# Notebook: a three-helix minibinder against the flagellar chaperone FlgN

## The surface and the starting point

The surface to be covered is made mostly of helices on the target. Leucines, isoleucines and valines form greasy ground along it, including target Leu19, Leu42, Leu85, Val99, Ile106 and Leu113. Charged and polar residues are threaded between them, among them target Glu26, Glu39, Arg89, Glu100 and Lys110. A binder therefore has to cover oily patches while answering the charges at their edges.

The target is FlgN, the flagellar export chaperone from Rheinheimera; proteins of this family escort hook-associated proteins to the flagellar export machinery. The sequence used may be a single domain.

Target sequence: MNDTIRHLLSSQQEQLELLLLLLQQEYSALGERQVEQLEMLLPEKQLCTDRIAELDRQLSQHEDLAQLKTQDWFHQQVAQLQSLLAECRQQTQVNQQIVEQSQVVIARLKSELLQSHGRSGLTYTAKGKPAIADKGPGIKA

The binder is a 64-residue minibinder with three helices.

Starting binder sequence: QEEIIEIIKEILKILKKFIKEAKKSGNPEVAPILKEVFKFLKAILKYLKLYEEIEDYDEYLEEI

The predicted pose of the binder on its target:
């Protein structure tokens, strides 16, 4: 019974460490606008978060949880998991801020697309400015 | 954050329509540009939804 809990805690630590690595790679890909890298990381992140949620569910439902909470080794393992999760949350918030800093550019892209209606006299010809390039998800707002 | 998600969803709907119109109207250089923007925004939308899932984990670990 305690060996099962130790394996769940160890597995959760491994998944949280993997998630932190994926979030750091996501940070780099967001800053460099690497769409292909973001697409490659997405399924890995989803699988990792699914595993974390399932492990957390199993840990929370374990019948010996009240007894284990009196033991020092359990507290130490849980404290490590909480520290890793806090790092993941902090990195997620940083990554999310990068996306939210683009909100002005994204809102302007919406306005220009609605104005165009596909035939509203916009000159998207080769001589016109590439509106998408100027108003892409960047800092140019 | 939910505000930017809704803006992105609206843009994706508009882009899907404009990509179809660009292919029909014979303006071929516009369609690939619009497709790249669509792909990037779609990826960003998926990431924003995942960010919300991570924020819930502290509540789960509190029970252990």
């Amino acid at each position: 019974m305690n060996d099962t809990i130790r394996h769940l805690l160890s597995s959760q630590q491994e998944q949280l460490e993997l998630l932190l690595l994926l979030l750091q790679q996501e940070y780099s890909a967001l800053g460099e606008r690497q769409v292909e890298q973001l697409e490659m990381l997405l399924p890995e992140k989803q699988l990792c978060t699914d595993r974390i949620a399932e492990l957390d569910r199993q840990l929370s439902q374990h019948e010996d949880l009240a007894q284990l909470k009196t033991q020092d080794w359990f507290h130490q393992q849980v404290a490590q998991l909480q520290s890793l999760l806090a790092e993941c949350r902090q990195q997620t918030q940083v990554n999310q801020q990068i996306v939210e800093q683009s909100q002005v550019v994204i809102a302007r892209l919406k306005s220009e697309l609605l104005q165009s209606h596909g035939r509203s006299g916009l000159t998207y010809t080769a001589k016109g400015k590439p509106a998408i390039a100027d108003k892409g998800p960047g800092i140019k707002a | 954050q939910e505000e930017i998600i809704e803006i992105i969803k609206e843009i994706l709907k508009i882009l899907k329509k404009f990509i179809k119109e660009a292919k029909k109207s014979g303006n071929p250089e516009v369609a690939p540009i619009l497709k790249e923007v669509f792909k990037f925004l779609k990826a960003i939308l998926k990431y924003l939804k995942l960010y919300e899932e991570i924020e819930d984990y502290d509540e789960y670990l509190e029970e252990i």

Everything below is computed: the structures are predicted, and each verdict comes from a model's judgement of the interface, not from an assay. The starting design had no reliably placed binding mode, so its contacts could not be read. Each variant was compared with the parent, meaning the best design up to that point.

## L34N and L48I

Both swaps were in the binder's second helix. L34N replaced a greasy side chain with a polar amide, while L48I exchanged one greasy side chain for another of similar size. In the L34N, L48I variant, the predicted bond with the target was weaker than in the parent.

Neither position had a dependable contact before or after the change, so the contacts do not explain the result, and the two swaps cannot be separated. The starting design remained the parent.

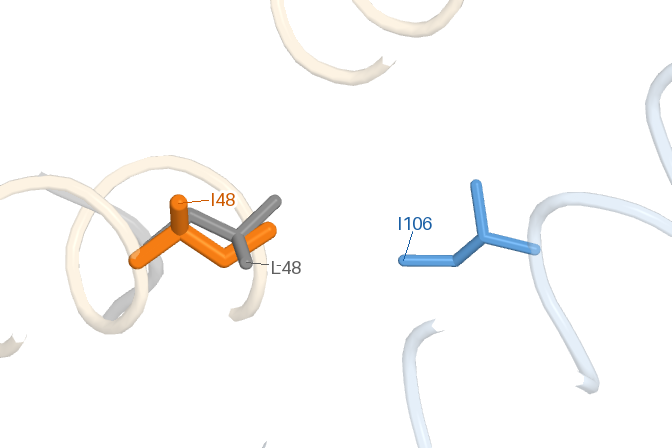
L48I, with the parent binder laid onto the variant's pose: the old side chain is gray, the new one orange and target Ile106 blue. Throughout, dashed lines are the polar contacts of just the one model drawn; a bond that most other predictions lack is treated as absent in the text.

## E3L

This single swap, near the start of the binder's first helix, traded a negatively charged glutamate for a greasy leucine. The E3L variant was predicted to engage the target less strongly than the parent did.

The pose was unsettled with either residue, so no contact can be credited or blamed. Losing a charge may have mattered, but nothing in the model shows how. The parent was unchanged.

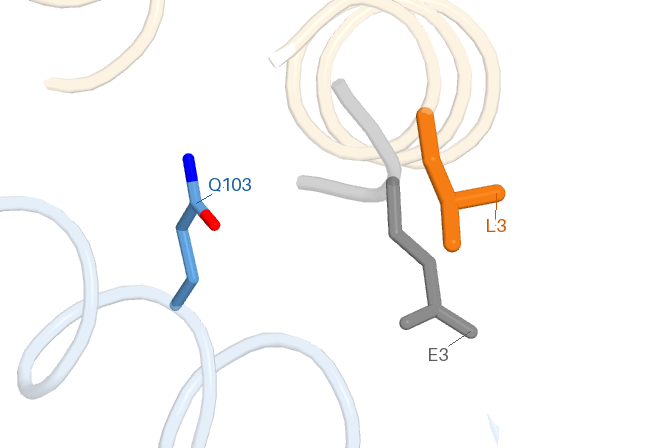
E3L in the binder's first helix, with target Gln103.

## D58I

Binder residue 58 sits in the third helix. Here a small, negatively charged aspartate gave way to a bulky, greasy isoleucine. It seems that D58I, when placed in the parent, was unfavorable to predicted binding.

Again there was no trustworthy placement on either side of the comparison, and the contacts leave the result unexplained. The starting design stayed in place.

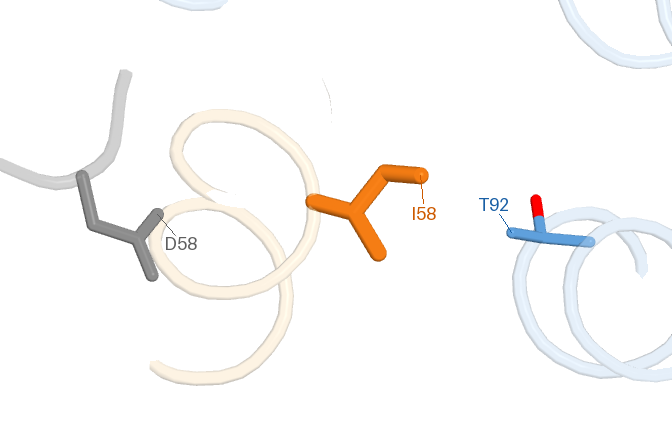
D58I, with the parent binder laid onto the variant's pose, near target Thr92.

## I7L and E63H

I7L reshaped a greasy side chain in the first helix, and E63H replaced a negative charge near the binder's far end with a histidine. For predicted binding to the target, the pair I7L and E63H was beneficial, and it became the new parent.

With these swaps the model gave readable contacts. The binder's Leu7 lay against target Ile106, Ala107 and the Lys110 side chain. The binder's His63 sat against target Ser60, while its backbone hydrogen-bonded to target Lys69. A greasy leucine plausibly suits the Ile106 patch, but the gain belongs to the pair, since neither swap was tried alone.

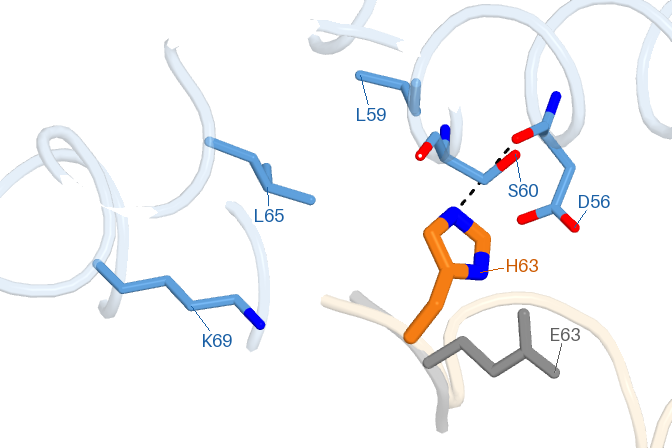
E63H in the binder's third helix, with target Ser60, Lys69 and neighboring residues.

## Q1I and L61K

Q1I put a greasy residue at the binder's first position, and L61K put a positive charge in its third helix. This binder was predicted to bind far more weakly than the parent.

In the parent, the binder's Gln1 only brushed target Glu100. The binder's Leu61 did more: its side chain lay against target Leu81, Gln82 and Leu85, and its backbone hydrogen-bonded to target Asp56. In the variant, neither position had a reliable contact. A charged lysine is probably a poor replacement for leucine beside Leu81 and Leu85, though Q1I came along with it. The parent was kept.

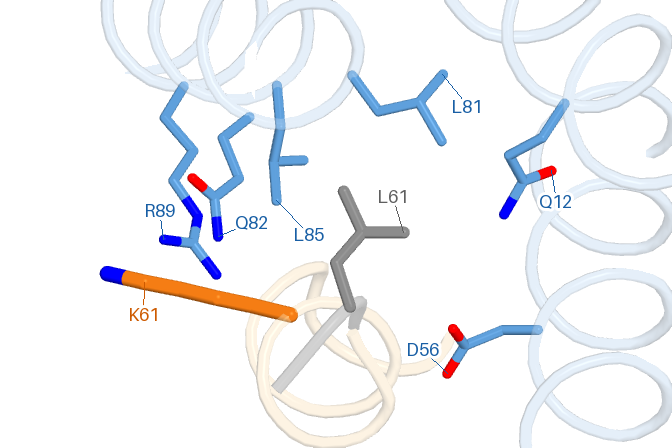
L61K in the binder's third helix, with target Asp56, Leu81, Gln82 and Leu85.

## K39R and I64L

K39R kept a positive charge in the second helix but changed its shape, and I64L did the same for a greasy residue at the binder's last position. In this variant, the predicted bond with the target was stronger than in the parent, so both swaps were carried forward.

The binder's Lys39 had made only light contact with target Val35 and Glu39. Arg39 lay firmly against both and formed a salt bridge with target Glu39. At the tail, the old Ile64 touched target Leu65 and Val78; Leu64 kept those and added target Leu59. Opposite charges meeting at Glu39 may have helped, but the model does not divide the credit. The binder's Ile4 also gained contact with target Ile106.

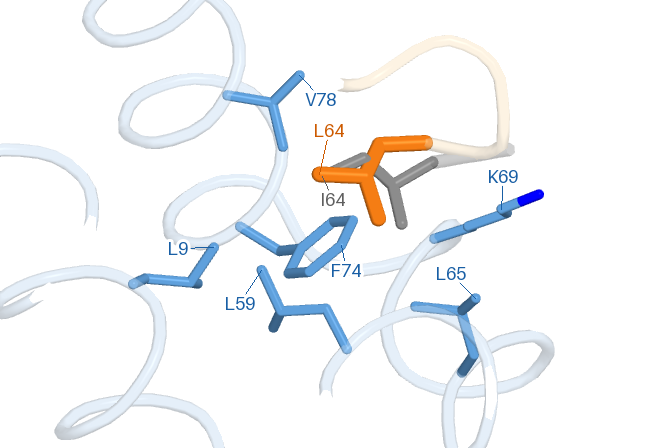
I64L at the binder's last position, with target Leu59, Leu65 and Val78.

## I11V

This lone swap, in the middle of the first helix, trimmed a greasy side chain slightly. The I11V variant was predicted to engage the target more strongly than the parent did, and it became the parent.

The binder's Ile11 had rested on target Ile106 and Lys110; Val11 rested on target Leu109 and Lys110 instead. Elsewhere, the binder's Ile4 reached target Glu100 and its Leu41 reached target Ile106, while its Tyr57 let go of target Cys88. The smaller side chain may simply have allowed a better fit. As the only change, I11V does own this gain.

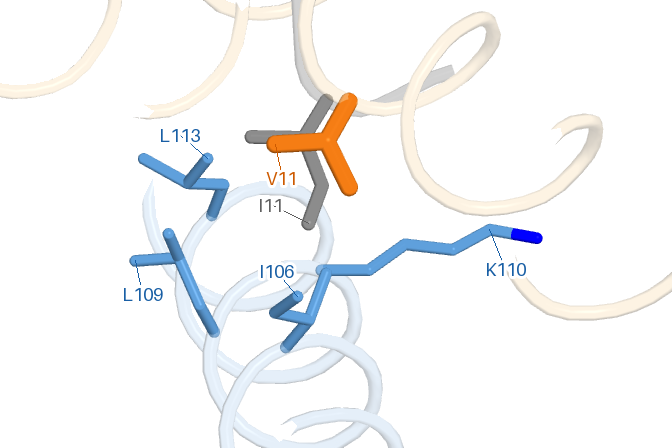
I11V in the binder's first helix, with target Ile106, Leu109 and Lys110.

## F18M, A43V and L50M

F18M exchanged an aromatic ring for a flexible greasy chain at the end of the first helix. In the second helix, A43V added bulk and L50M substituted one greasy residue for another. It seems that F18M, A43V and L50M, when placed together in the parent, were favorable to predicted binding; all three were kept.

The binder's Met18 held the same neighbors as Phe18, target Leu113 and His117. Val43 lay against target Leu38 and Glu39, where Ala43 had made only slight contact with Glu39. Met50 kept target Lys45 and Gln46 and added Leu42. The added greasy contact from positions 43 and 50 is a plausible source of the gain, but no swap was isolated. The binder's Tyr57 also shifted, gaining target Cys88 and a hydrogen bond to Thr92 while losing Leu19, and its Gln1 lost a hydrogen bond to target Gln96.

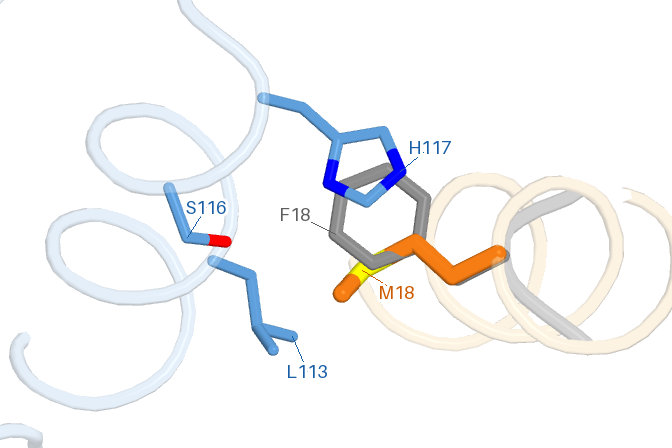
F18M in the binder's first helix, with target Leu113 and His117.

## I4M, Y51I and I54M

I4M changed a greasy residue in the first helix, Y51I removed an aromatic ring and its hydroxyl from the second, and I54M altered a loop residue. For predicted binding to the target, this trio was strongly detrimental, and the parent stood.

The binder's Tyr51 had hydrogen-bonded to target Glu26 and lain against Glu26, Thr92, Asn95, Gln96 and Val99. Ile51 kept only Gln96. By contrast, Met4 exchanged target Ile106 for Val99 and Ser102, and Met54 made fuller contact with target Lys45 and Thr49 than Ile54 had. The loss around Tyr51 is the likeliest reason, since isoleucine cannot hydrogen-bond through its side chain, but the three swaps were made together.

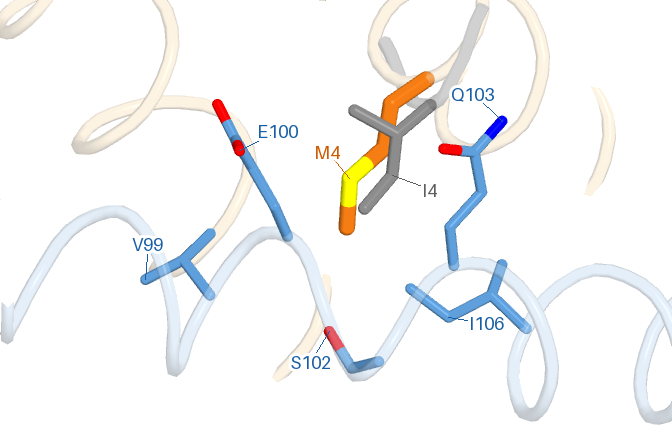
I4M in the binder's first helix, with target Val99, Glu100, Ser102, Gln103 and Ile106.

## K46R and L48Y

Both swaps were in the second helix: K46R preserved a positive charge, and L48Y brought in a larger aromatic side chain with a hydroxyl. This binder was predicted to bind more weakly than the parent.

The contacts alone would not have suggested that. The binder's Arg46 stayed against target Leu42, just as Lys46 had. Leu48 had touched target Val99; Tyr48 touched Val99 and Glu100 and hydrogen-bonded to the backbone of both. The binder's Tyr57 even regained target Leu19. The listed contacts do not account for the drop, and the parent was retained.

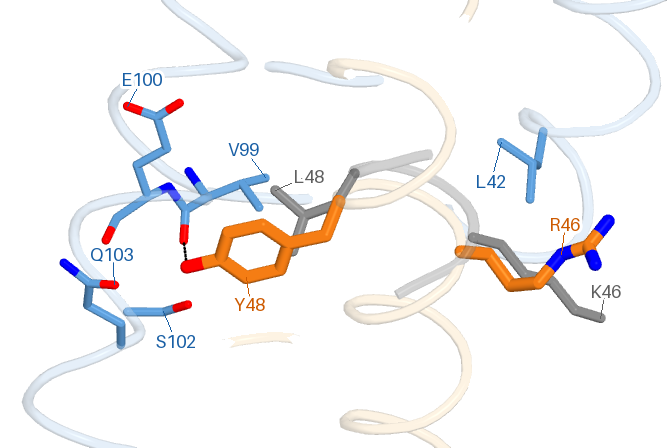
L48Y and K46R in the binder's second helix, with target Leu42, Val99 and Glu100.

## Q1D and L48Y

L48Y appeared again, this time with Q1D, which put a negative charge at the binder's first position. In this variant, the predicted bond with the target was weaker than in the parent, which remained in place.

The backbone of the binder's Gln1 had hydrogen-bonded to target Glu100. Asp1 instead left a negative charge close to that negatively charged glutamate, and repulsion there is a reasonable inference. Tyr48 again covered target Val99 and Glu100, but without the hydrogen bonds seen before, and the binder's Ile4 lost Glu100. Tyr48 has now been in two weaker variants, each time with a companion, so its own effect is suspected rather than shown.

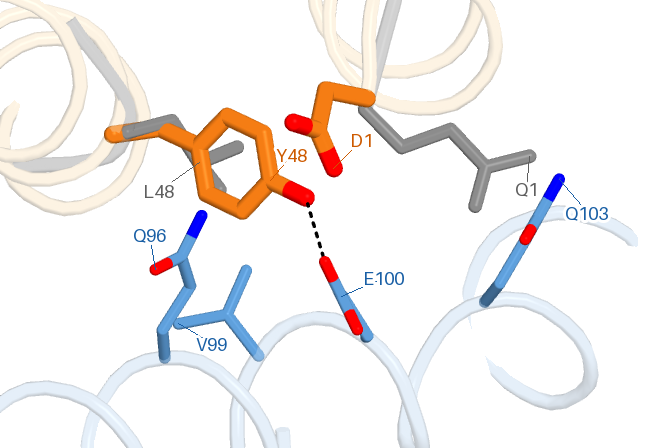
L48Y and Q1D, with target Gln96, Val99 and Glu100.

## I8K, E10L and R39H

I8K put a charge where a greasy residue had been in the first helix, E10L did the reverse nearby, and R39H revisited position 39 in the second helix. The triple variant was predicted to engage the target far less strongly than the parent did.

The binder's Ile8 had lain against target Ile106; Lys8 turned up against Gln103. Glu10 had formed a salt bridge with target Lys110, and Leu10 had no lasting contact. Arg39's salt bridge with target Glu39 became a hydrogen bond from His39. The binder's Leu7 also lost target Ile106 and Ala107, and its Ile4 lost Glu100. Giving up two charge pairings probably hurt, though the share of each swap is unknown. The parent was not replaced.

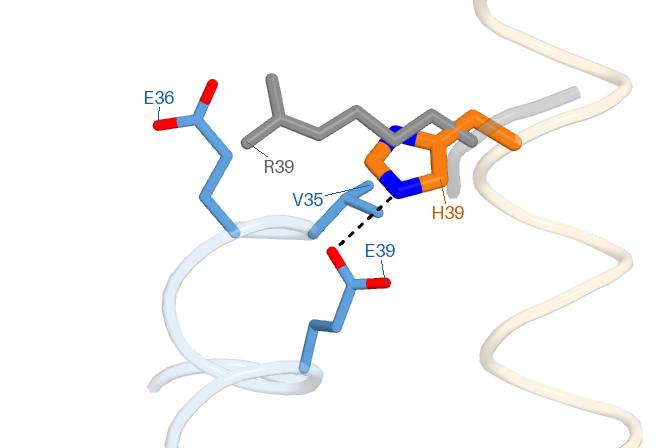
R39H in the binder's second helix, with target Val35 and Glu39.

## I44L and D58G

I44L was a subtle greasy exchange in the second helix. D58G stripped the side chain from position 58 in the third. It seems that I44L and D58G, when placed together in the parent, were favorable to predicted binding, and the pair was carried forward.

The binder's Leu44 kept the contact with target Val99 that Ile44 had made. Asp58 had formed a salt bridge with target Arg89, and Gly58 made only faint contact there. Around them, the binder's Gln1 regained its hydrogen bond to target Gln96, Leu7 reached Gln103, and Tyr57 moved back to Leu19, giving up Cys88, Arg89 and Thr92. These gains and losses do not clearly explain the improvement, least of all the loss of a salt bridge.

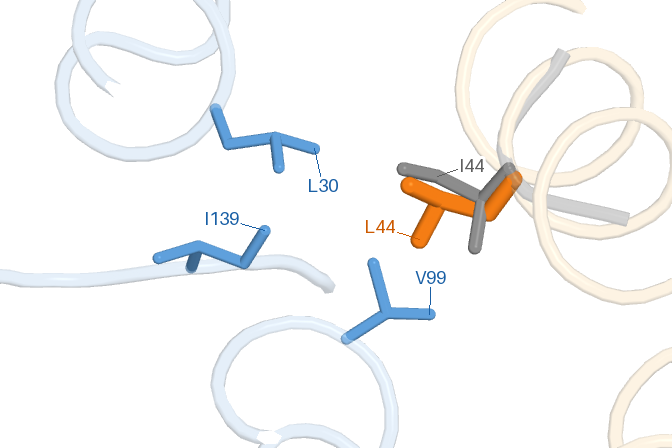
I44L in the binder's second helix, with target Leu30, Val99 and Ile139.

## E6K, Y51V and Y57G

E6K reversed a charge in the first helix, while Y51V and Y57G removed aromatic rings from the second and third. For predicted binding to the target, the combination was strongly detrimental, and the parent held.

The binder's position 6 had no lasting target contact with either residue. Tyr51 had hydrogen-bonded to target Glu26 and covered Thr92, Asn95, Gln96 and Val99; Val51 held none of them. Tyr57 had filled the space among target Leu19, Thr49, Ile52, Ala53 and Leu85, whereas Gly57 only grazed Ile52, Ala53 and Asp56. Losing two large aromatic side chains is the probable cause, but the model cannot say which cost more.

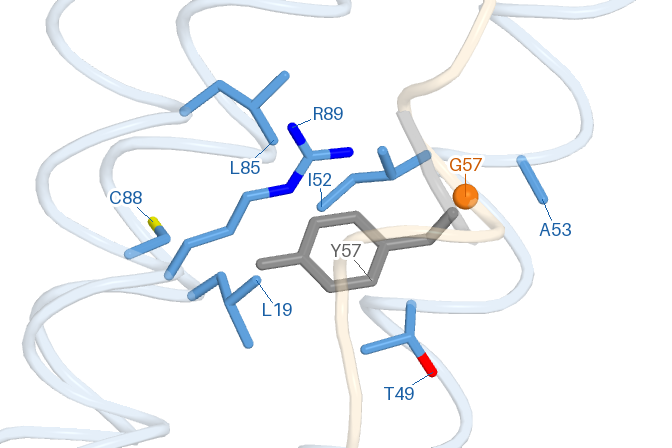
Y57G in the binder's third helix, with target Leu19, Ile52, Ala53 and Leu85.

## Q1M, Y47T and E59G

Q1M replaced a polar residue at the binder's first position with a greasy one, Y47T cut a ring down to a small polar side chain, and E59G removed a charged side chain from the third helix. This binder was predicted to bind about as strongly as the parent, which was kept.

The binder's Met1 lay against target Gln96, to which Gln1 had hydrogen-bonded. Tyr47 had rested on target Glu26, Leu38 and Leu42 and hydrogen-bonded to the backbone of both leucines; Thr47 made only light contacts. At position 59, the hydrogen bond to target Asp56 survived because it comes from the binder's backbone. The lost Tyr47 contacts seem either to count for little or to be offset elsewhere.

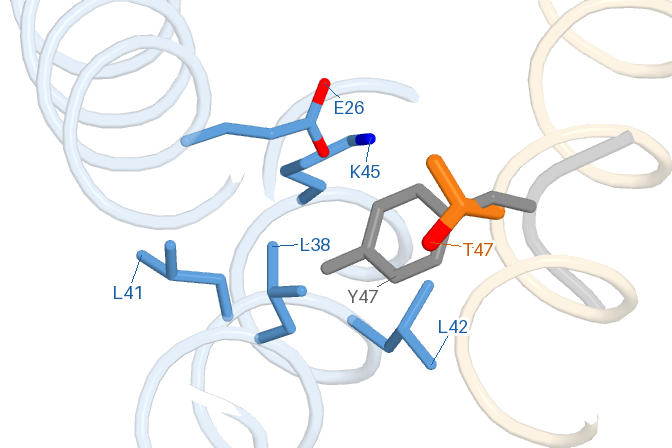
Y47T in the binder's second helix, with target Glu26, Leu38 and Leu42.

## M50Q

Tested alone, this swap gave a second-helix residue a polar amide in place of a greasy end. In the M50Q variant, the predicted bond with the target was about as strong as in the parent, which therefore stayed.

The binder's Met50 had lain against target Leu42, Lys45 and Gln46. Gln50 still touched Leu42 and Lys45, and it hydrogen-bonded to Lys45, Gln46 and the backbone of Leu42. New polar contacts may have balanced the lost greasy one, as the surface here offers both kinds of partner.

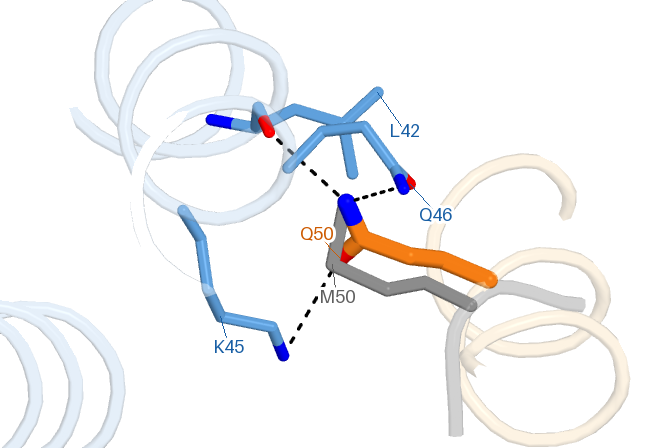
M50Q in the binder's second helix, with target Leu42, Lys45 and Gln46.

## F40H and L44K

Both swaps made the second helix more polar: F40H traded one ring for another, and L44K introduced a positive charge. The variant was predicted to engage the target about as strongly as the parent did, and the parent was kept.

The binder's Phe40 had touched target Arg33, Val35 and Pro137; His40 touched Val35 and Gly138. Lys44 still lay along target Val99, as Leu44 had. That retained contact may be why the charge was tolerated, since lysine's long chain is itself partly greasy.

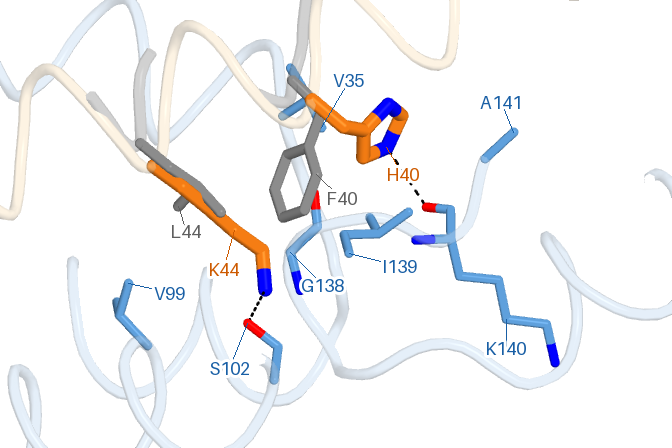
F40H and L44K in the binder's second helix, with target Val35, Val99 and Gly138.

## Y60H

This single swap replaced a large aromatic residue in the third helix with a smaller, more polar one. It seems that Y60H, when placed in the parent, was roughly inconsequential for predicted binding.

The binder's Tyr60 had lain against target Leu59, Ser60 and Leu65; His60 lay against Asp56 and Ser60. The hydrogen bond from the binder's backbone to target Asp56 was present in both, which may have softened the change. The binder's Leu64 gained target Leu65 but lost Phe74. The parent was not displaced.

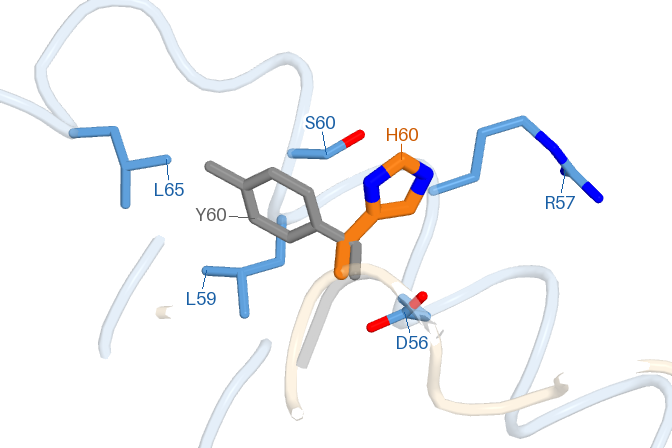
Y60H in the binder's third helix, with target Asp56, Leu59, Ser60 and Leu65.

## The best design

The best design overall was the parent established by I44L and D58G. It also carries I7L, E63H, K39R, I64L, I11V, F18M, A43V and L50M. It was predicted to be far better than the starting design, with a confidently modelled interface.

Final binder sequence: QEEIIELIKEVLKILKKMIKEAKKSGNPEVAPILKEVFRFLKVLLKYLKMYEEIEDYGEYLEHL

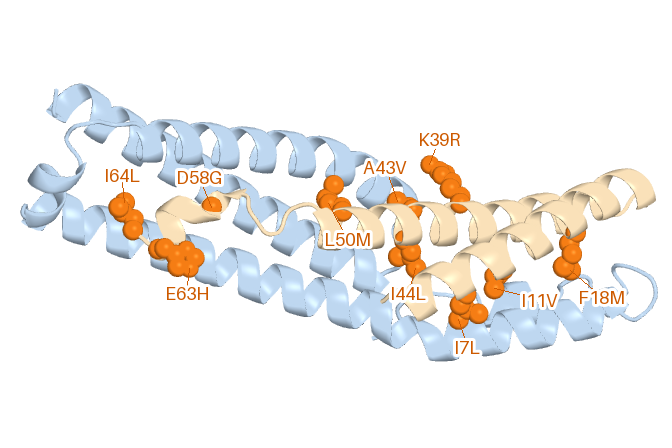
The whole final complex, with the target pale blue, the binder pale orange and the side chains that differ from the start shown as orange spheres.

## What this target wants from a binder

The predictions favor a first helix with a greasy face. Binder positions 4, 7, 8, 11, 14, 15 and 18 run along the target from Glu100 to Leu122, and Ile, Leu, Val and Met serve there in the final model. Fit matters as well as greasiness: V11 was preferred to I11 in a clean comparison. Position 10 is better kept as Glu, facing target Lys110, although its loss was tested only alongside other swaps.

In the second helix, Tyr51 looks most important. It pairs a hydrogen bond to target Glu26 with broad contact around Gln96 and Val99, and both greasy replacements appeared in much weaker variants, always in company. Arg is favored at position 39, opposite target Glu39. Leu remains the safest choice at position 48, since Ile and Tyr appeared only in weaker variants, again never alone. Positions 40, 44, 47 and 50 look more forgiving: polar substitutes there left predicted binding about level, with only position 50 tested by itself.

In the third helix, the predictions favor Tyr57 in the pocket around target Leu19, Ile52 and Leu85, and Leu61 against Leu81 and Gln82. Both judgements come from combined swaps. Position 60 accepts His as well as Tyr, and position 58 seems better small than bulky, though Ile was tried there only before the pose had settled.

What to avoid, then, is a negative charge near target Glu100, lysine in place of the greasy residues at positions 8 and 61, and the loss of the large rings at 51 and 57. More contacts did not always mean a better prediction, as Tyr48 showed, so a new contact is best treated as a reason to test a swap, not as proof that it helps.